# Reshaping a minibinder against an N-acetyltransferase

An exposed protein surface already has a partner: water. To displace it, a binder has to cover greasy side chains while replacing the hydrogen bonds that polar groups give up. Here the surface belonged to an N-acetyltransferase, and the challenger was a 63-residue minibinder.

Target: MKNLNKRFFMVFIHSTANVAKEAKIGEETKVWQNVQIREFANIGKNCILSKDVYIAENVSIGARCKIQNSVSVFQGVTLEDDVFVGPNVAFTNDKIPRAFNENWEITPTLVRKGASIGANATIVCGVTIGKYAMVAAGSVVTKDVEDYSLVIGNPAKHYSYIDKMGNKVNAKPN

Starting binder: DFRVIVYLDEEDQEEIKEAFEEAGYKAKNEDNPSNGEHRVIASMDDSKEDRERARRVLAEVRQ

Predicted complex (target, then binder):
């Protein structure tokens, strides 16, 4: 007799991916070629981790995130639900990188719900990217990004407000 | 190849493994002793059709 109250869930992991036993991966998440997921990473449901993505130890990633090819989500980076990270996006976590400095400290980055980061953008650590904000491809973010803001350039600056679907609007949505 | 990993209670392992085998996939039971998790791992091609078929296999077991 089948117990209809029993819960099964599936994850899909490419055979070349290396997933630490201590990592947690939510239901229906897809993990593609050569992905590395380190110890105690916590990845929500319905995510897509594309080819060559690296998820560092203890990183938290929400549900329904799409992390495109060759992105490294280093320690200190947190992605909330519904975040899109385009291919080759660069996160940093060391404000003052020096090869000989053994006492460096992680500077955190928070990417809020629904935000999108375009291909080849650089996110300098110590910032929060606001809800439903959009970072244009190739931009360099050096300061916090406001909720619902489209930012462009190097350094990235506010260009316009957008709604949840990414359409330009005259006033910041609520 | 892809691995479909089904997280389940120990009592369901054999039924789920057999369901994937009946659908034509290689499947095996695997337990994680460090946290007591029970899993069935099925190997399949990297295709949307196989992933959807895996979902149907589980749906049939759940009814």
């Amino acid at each position: 007799m089948k117990n209809l109250n029993k819960r099964f869930f599936m994850v899909f992991i490419h055979s070349t991916a290396n997933v630490a036993k201590e990592a947690k991966i939510g239901e229906e998440t897809k993990v593609w070629q050569n992905v590395q997921i380190r110890e105690f990473a916590n990845i929500g449901k319905n995510c897509i981790l594309s080819k060559d993505v690296y998820i560092a130890e203890n990183v938290s990633i929400g549900a329904r995130c799409k992390i495109q090819n060759s992105v490294s989500v280093f320690q200190g980076v947190t992605l909330e639900d519904d975040v899109f990270v385009g291919p080759n996006v660069a996160f940093t976590n060391d404000k003052i990188p020096r090869a000989f400095n053994e006492n460096w400290e992680i500077t955190p980055t928070l990417v809020r719900k629904g935000a999108s980061i375009g291909a080849n953008a650089t996110i300098v650590c110590g910032v929060t990217i606001g809800k439903y904000a959009m970072v244009a491809a190739g931009s360099v973010v050096t300061k916090d990004v406001e909720d619902y803001s489209l930012v462009i350039g190097n350094p990235a600056k506010h260009y316009s407000y957008i709604d949840k679907m990414g359409n330009k609007v005259n006033a910041k949505p609520n | 190849d892809f691995r479909v990993i089904v997280y389940l209670d120990e009592e369901d392992q054999e039924e789920i493994k057999e369901a994937f085998e009946e659908a034509g996939y290689k499947a095996k039971n695997e337990d994680n002793p460090s946290n007591g998790e029970h899993r069935v791992i099925a190997s399949m091609d990297d295709s949307k059709e196989d992933r959807e078929r895996a979902r149907r296999v589980l749906a049939e077991v759940r009814q």

All structures and binding effects here came from prediction, not measurement. Each step made swaps in the working design, the best binder so far, and only improvements were kept.

## 1. D1S, I5V, R51M

Put simply, these swaps were predicted to make the binder stick more tightly. The start had no reliable docking position. Now, on the binder's first strand, S1 hydrogen-bonded to target H14 and S15, while V5 paired backbones with target V11 and rested against I13. In the second helix, M51 covered target F12, K30 and W32, plausibly suiting those rings better than a charged arginine. All three swaps were kept, with the credit shared.

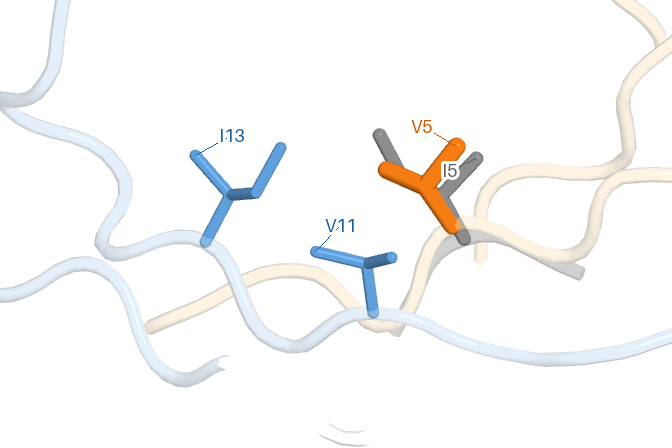
I5V beside target V11 and I13, with the old side chain gray, the new one orange and target residues blue. Each close-up shows one of several predicted models, with close polar atoms joined by dashes; the text goes by what most predictions agree on, which may be fewer bonds.

## 2. L58N

Against the working design, L58N lost by a wide margin in predicted binding. The binder's second helix had pressed L58 against target F8 and M10; with asparagine, no convincing pose remained. A polar amide was probably a poor cover for this oily patch.

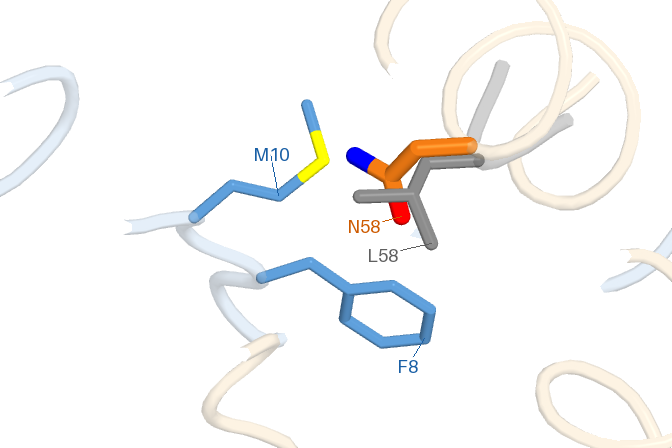
L58N with target F8 and M10.

## 3. R3E, V5S, D12E

The binder with these swaps underperformed the working design in the model. Its docking became uncertain. Binder R3 and V5 had paired backbones with target I13 and V11, while D12 only grazed target R7 and F8. Serine favors strands less than valine and offers less hydrophobic surface, which may have contributed.

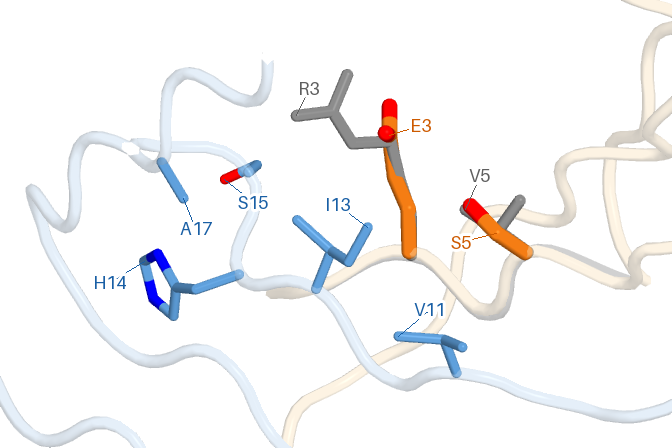
R3E and V5S near target V11, I13 and H14.

## 4. R3A, D46Y, M51V

The model said this trio weakened the interface. Binder A3 kept the backbone bond to target I13, and Y46, in a loop, settled against target F12, K30 and W32. But the shorter V51 reached only F12, and binder S1 lost its bond to target H14. The new aromatic contacts apparently did not compensate.

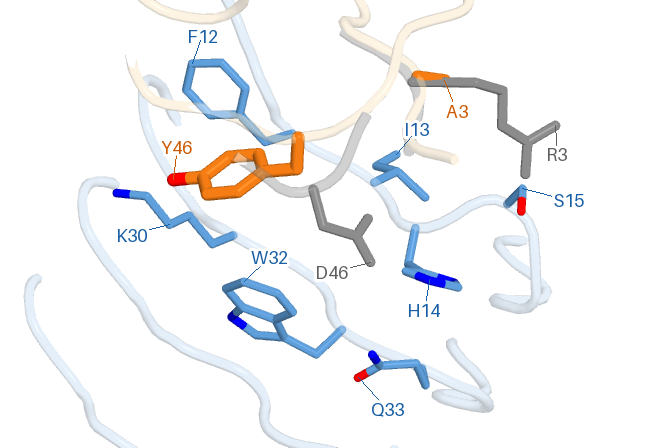
R3A and D46Y with target F12, I13, K30 and W32.

## 5. R62M

R62M was predicted to loosen the binder's grip. Near the end of the second helix, arginine had both leaned on target F8 and hydrogen-bonded to its backbone. Methionine kept only the packing, suggesting that the polar tip mattered.

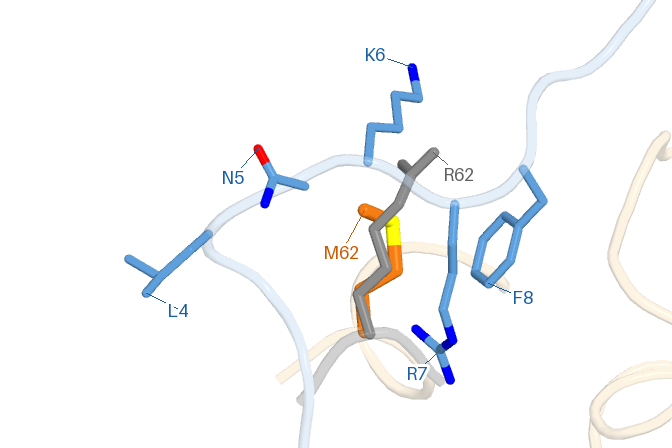
R62M near target R7 and F8.

## 6. Y7V, E15R, V57I

In predicted binding, the advantage went to this variant, by a lot. Binder V7 kept its backbone pairing and packing with target F9 but gave up touching V11. R15 sat near the like-charged target R7, and I57 made no lasting contact, so the swapped residues' own contacts did not explain the gain.

Elsewhere, binder L8 met target F8, and binder N32 engaged target E22 and the A23 backbone, though M51 left target W32. This became the working design.

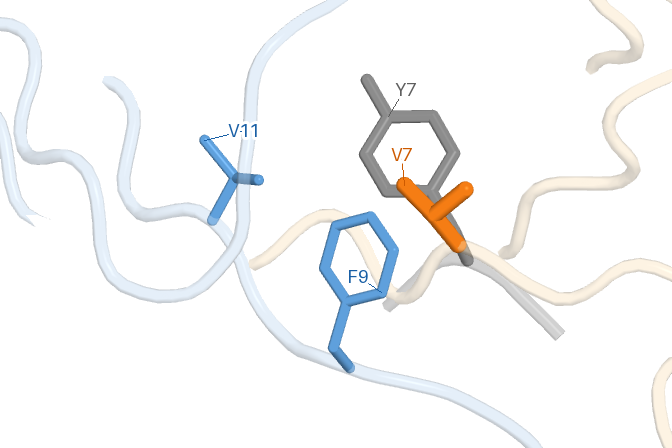
Y7V beside target F9 and V11.

## 7. V5P, V7Y, P33E

This variant fell far short of the working design in the model. Binder Y7 regained target V11, and P5 still paired with that residue, although proline lacks a backbone NH and usually strains a strand. E33 lost the loop's packing against target K21 and E22, and the recent L8 and N32 contacts vanished. Either the strand or the loop could have been responsible.

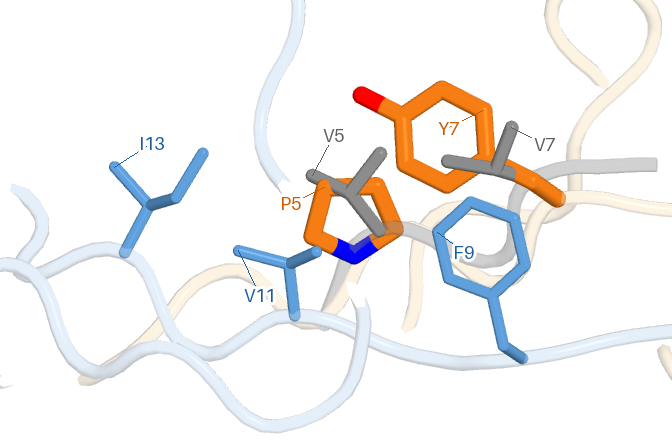
V5P and V7Y along target F9, V11 and I13.

## 8. L8V, R39Y, M51F

The model said these swaps sharply weakened the interface. Binder V8 still touched target F8, and F51 spread across target F12, K30 and W32. On the third strand, however, Y39 lost arginine's hydrogen bonds to the backbone of target K21 and A23, and binder N32 and P33 lost contacts with that loop too. Releasing it likely outweighed the extra packing.

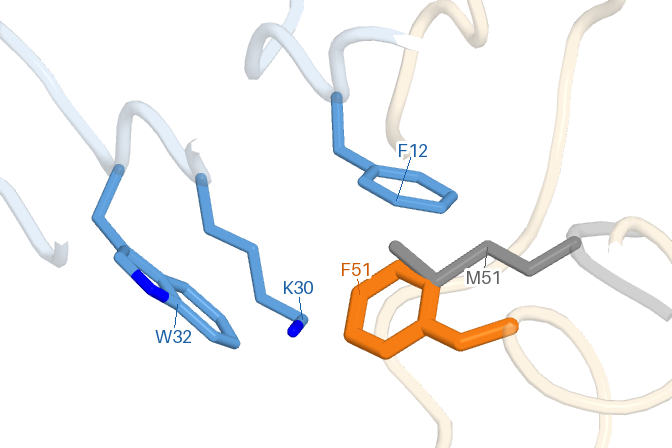
M51F against target F12, K30 and W32.

## 9. D12W, E30D, N35M

Put simply, the predicted hold became much weaker. In the binder's first helix, W12 traded a salt bridge with target R7 for packing on F8. M35 leaned on target K24, but the shorter D30 lost a faint touch with target K21, and binder N32 and P33 again lost contacts. Added hydrophobic bulk seemed a poor exchange.

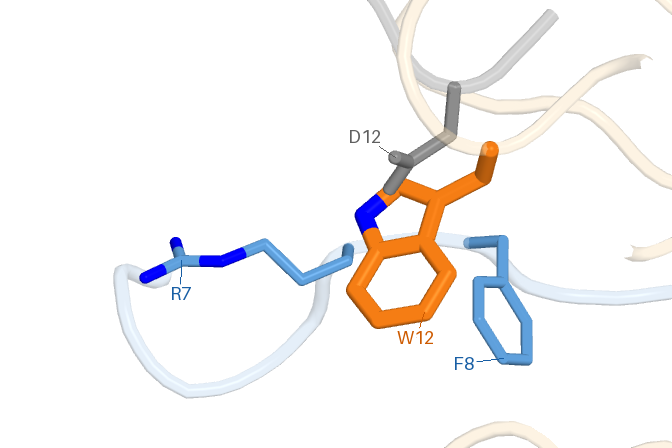
D12W beside target R7 and F8.

## 10. R3E

R3E versus the working design: the predicted advantage stayed with the working design. The backbone pairing with target I13 survived, but arginine's hydrogen bonds to the backbone of target H14 and A17 did not. Glutamate cannot donate to backbone carbonyls, which probably explained the cost.

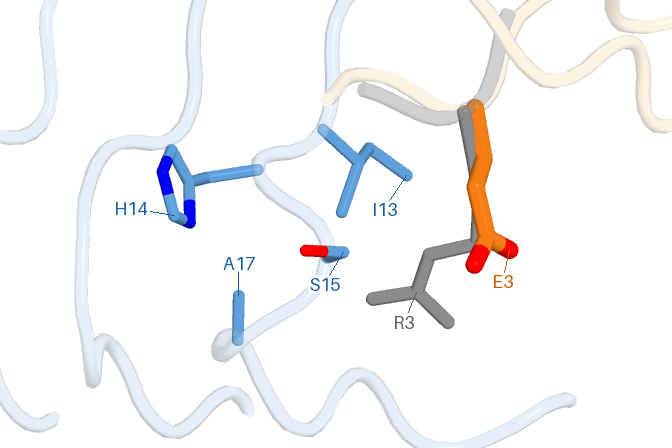
R3E with target I13, H14 and A17.

## 11. F2W, V6Q, R39H

The binder with these swaps badly underperformed in the prediction. W2 lay against target F12, whereas phenylalanine had met H14, and polar Q6 merely brushed target F8, which valine had covered. Binder S1 and R3 lost bonds to target S15 and H14. Like tyrosine before it, H39 failed to replace arginine's bonds to the target loop.

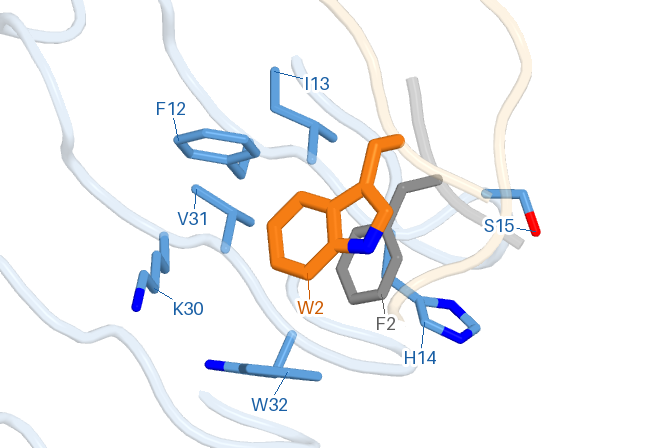
F2W near target F12 and H14.

## 12. V4E, S34H, N35V

The model said this set greatly weakened the interface. Binder V4 had nestled against target M10 and F12; E4 instead paired with V11, while binder F2 paired with target I13 and S1 let go of S15. The strand had apparently slipped by one residue, perhaps to keep a charge off the greasy patch. In the binder's loop, H34 kept target F40 but lost E22, and V35 drifted from K24.

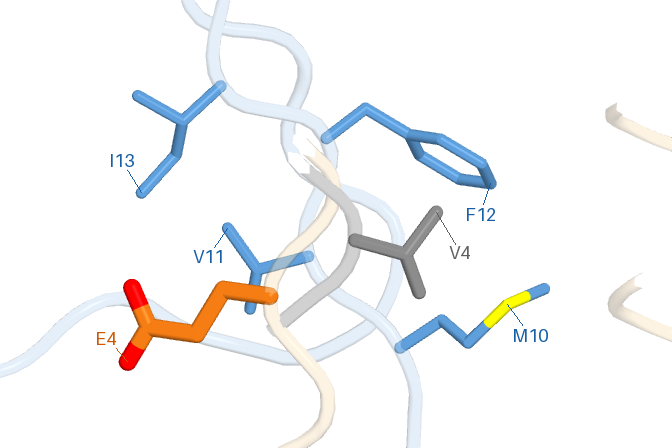
V4E along target M10 through I13.

## 13. F2M, D9E, R62M

These swaps were predicted to make the binder stick far less tightly. The strand seemed to slip again: binder M2 paired with target I13, V4 paired with target V11, and S1 lost its bonds to target S15. E9, like aspartate, only skimmed target R7. M62 gave up the bond to target F8's backbone, as it had when tried alone.

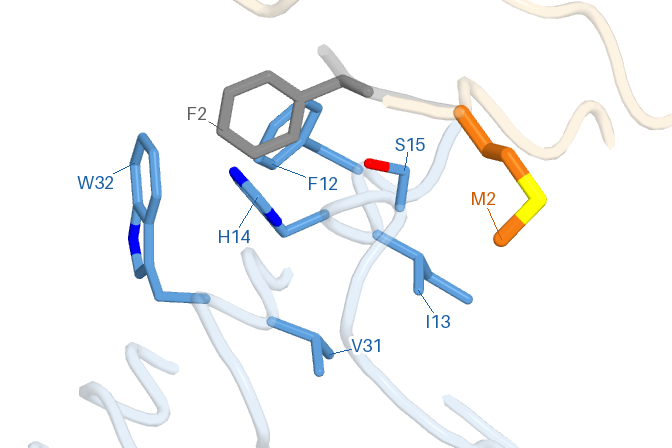
F2M near target I13 and H14.

## 14. S1T, V7I, R62W

In computed binding, the working design won comfortably. Binder T1 lost serine's bonds to target S15, and I7 lost the pairing with target F9. W62 lay along target K6, R7 and F8, with a backbone bond to R7 but none to F8. Even modest additions to the strand may have upset its fit, though tryptophan could share the blame.

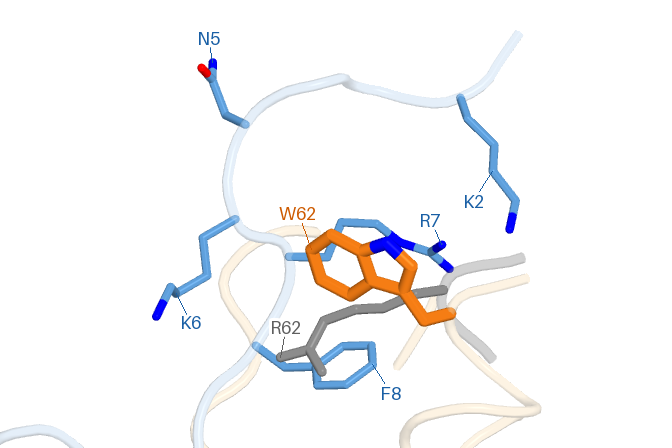
R62W beside target K6, R7 and F8.

## 15. N32V

The binder with N32V was predicted to outbind the working design. On the second strand, asparagine had hydrogen-bonded to the backbone of target K21 and A23; valine simply packed against K21. Binder D31 gained a backbone bond to K21 and E37 met target K24, while binder L8, P33 and S34 each lost packing. Valine's preference for strands may have helped seat this region. The swap was kept.

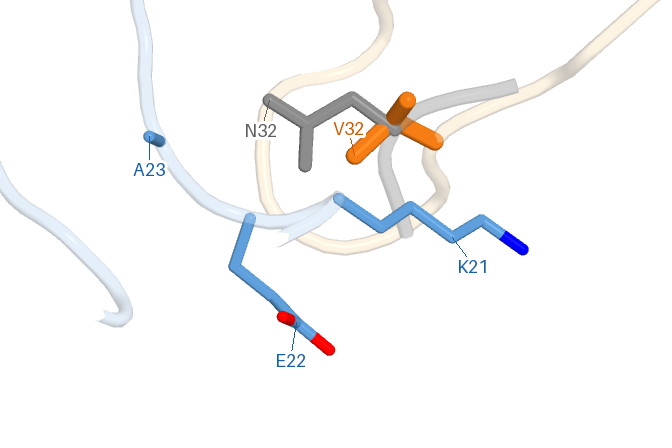
N32V with target K21, E22 and A23.

## 16. S1R, F2V, L8Y

The model said these swaps weakened the interface. Binder R1 formed backbone bonds with target S15, which serine by then only grazed. V2 touched target F12 where phenylalanine had touched I13, and Y8 sat more firmly on target F8. These contacts offered no clear reason for the loss.

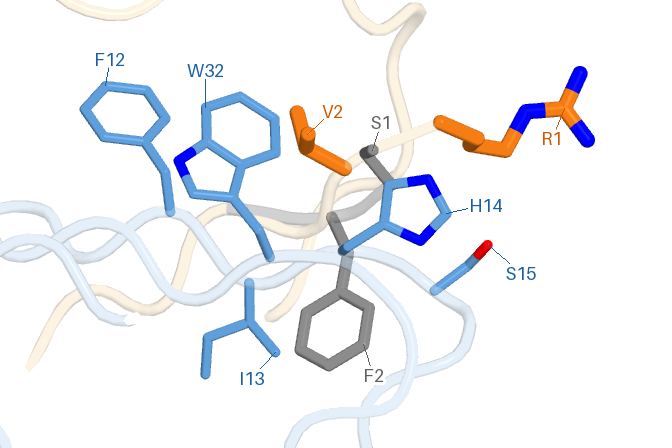
F2V and S1R near target F12, I13 and S15.

## What this target wants

The best design came from step 15 and carried D1S, I5V, Y7V, E15R, N32V, R51M and V57I. It had a confident modelled interface and far better predicted binding than the start.

Final binder: SFRVVVVLDEEDQERIKEAFEEAGYKAKNEDVPSNGEHRVIASMDDSKEDMERARRILAEVRQ

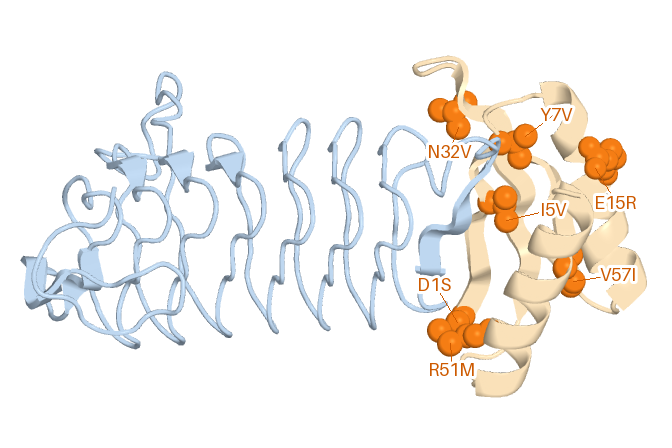
The final complex, with the target pale blue, the binder pale orange and changed side chains as orange spheres.

The predictions favored hydrophobic cover for the target's F8, M10 and F12, supplied by binder I16, M51, L58, V61 and the stalk of R55. L58 had the clearest individual support. Binder F2 covered target I13, and V32 suited the flank of target K21, with binder E30, D31 and E37 also meeting the K21–K24 loop.

They also favored arginines in reach of polar partners: binder R39 at the backbone of target K21 and A23, R62 at the F8 backbone, and R55 in a salt bridge with target E28. Arginine also beat glutamate at binder position 3.

The models argued against a polar residue at 58 and against removing those backbone-binding arginines. Less directly, they favored keeping valines at binder positions 4 through 7 and avoiding changes that shifted that strand. Extra aromatic packing never rescued a variant that lost hydrogen bonds elsewhere.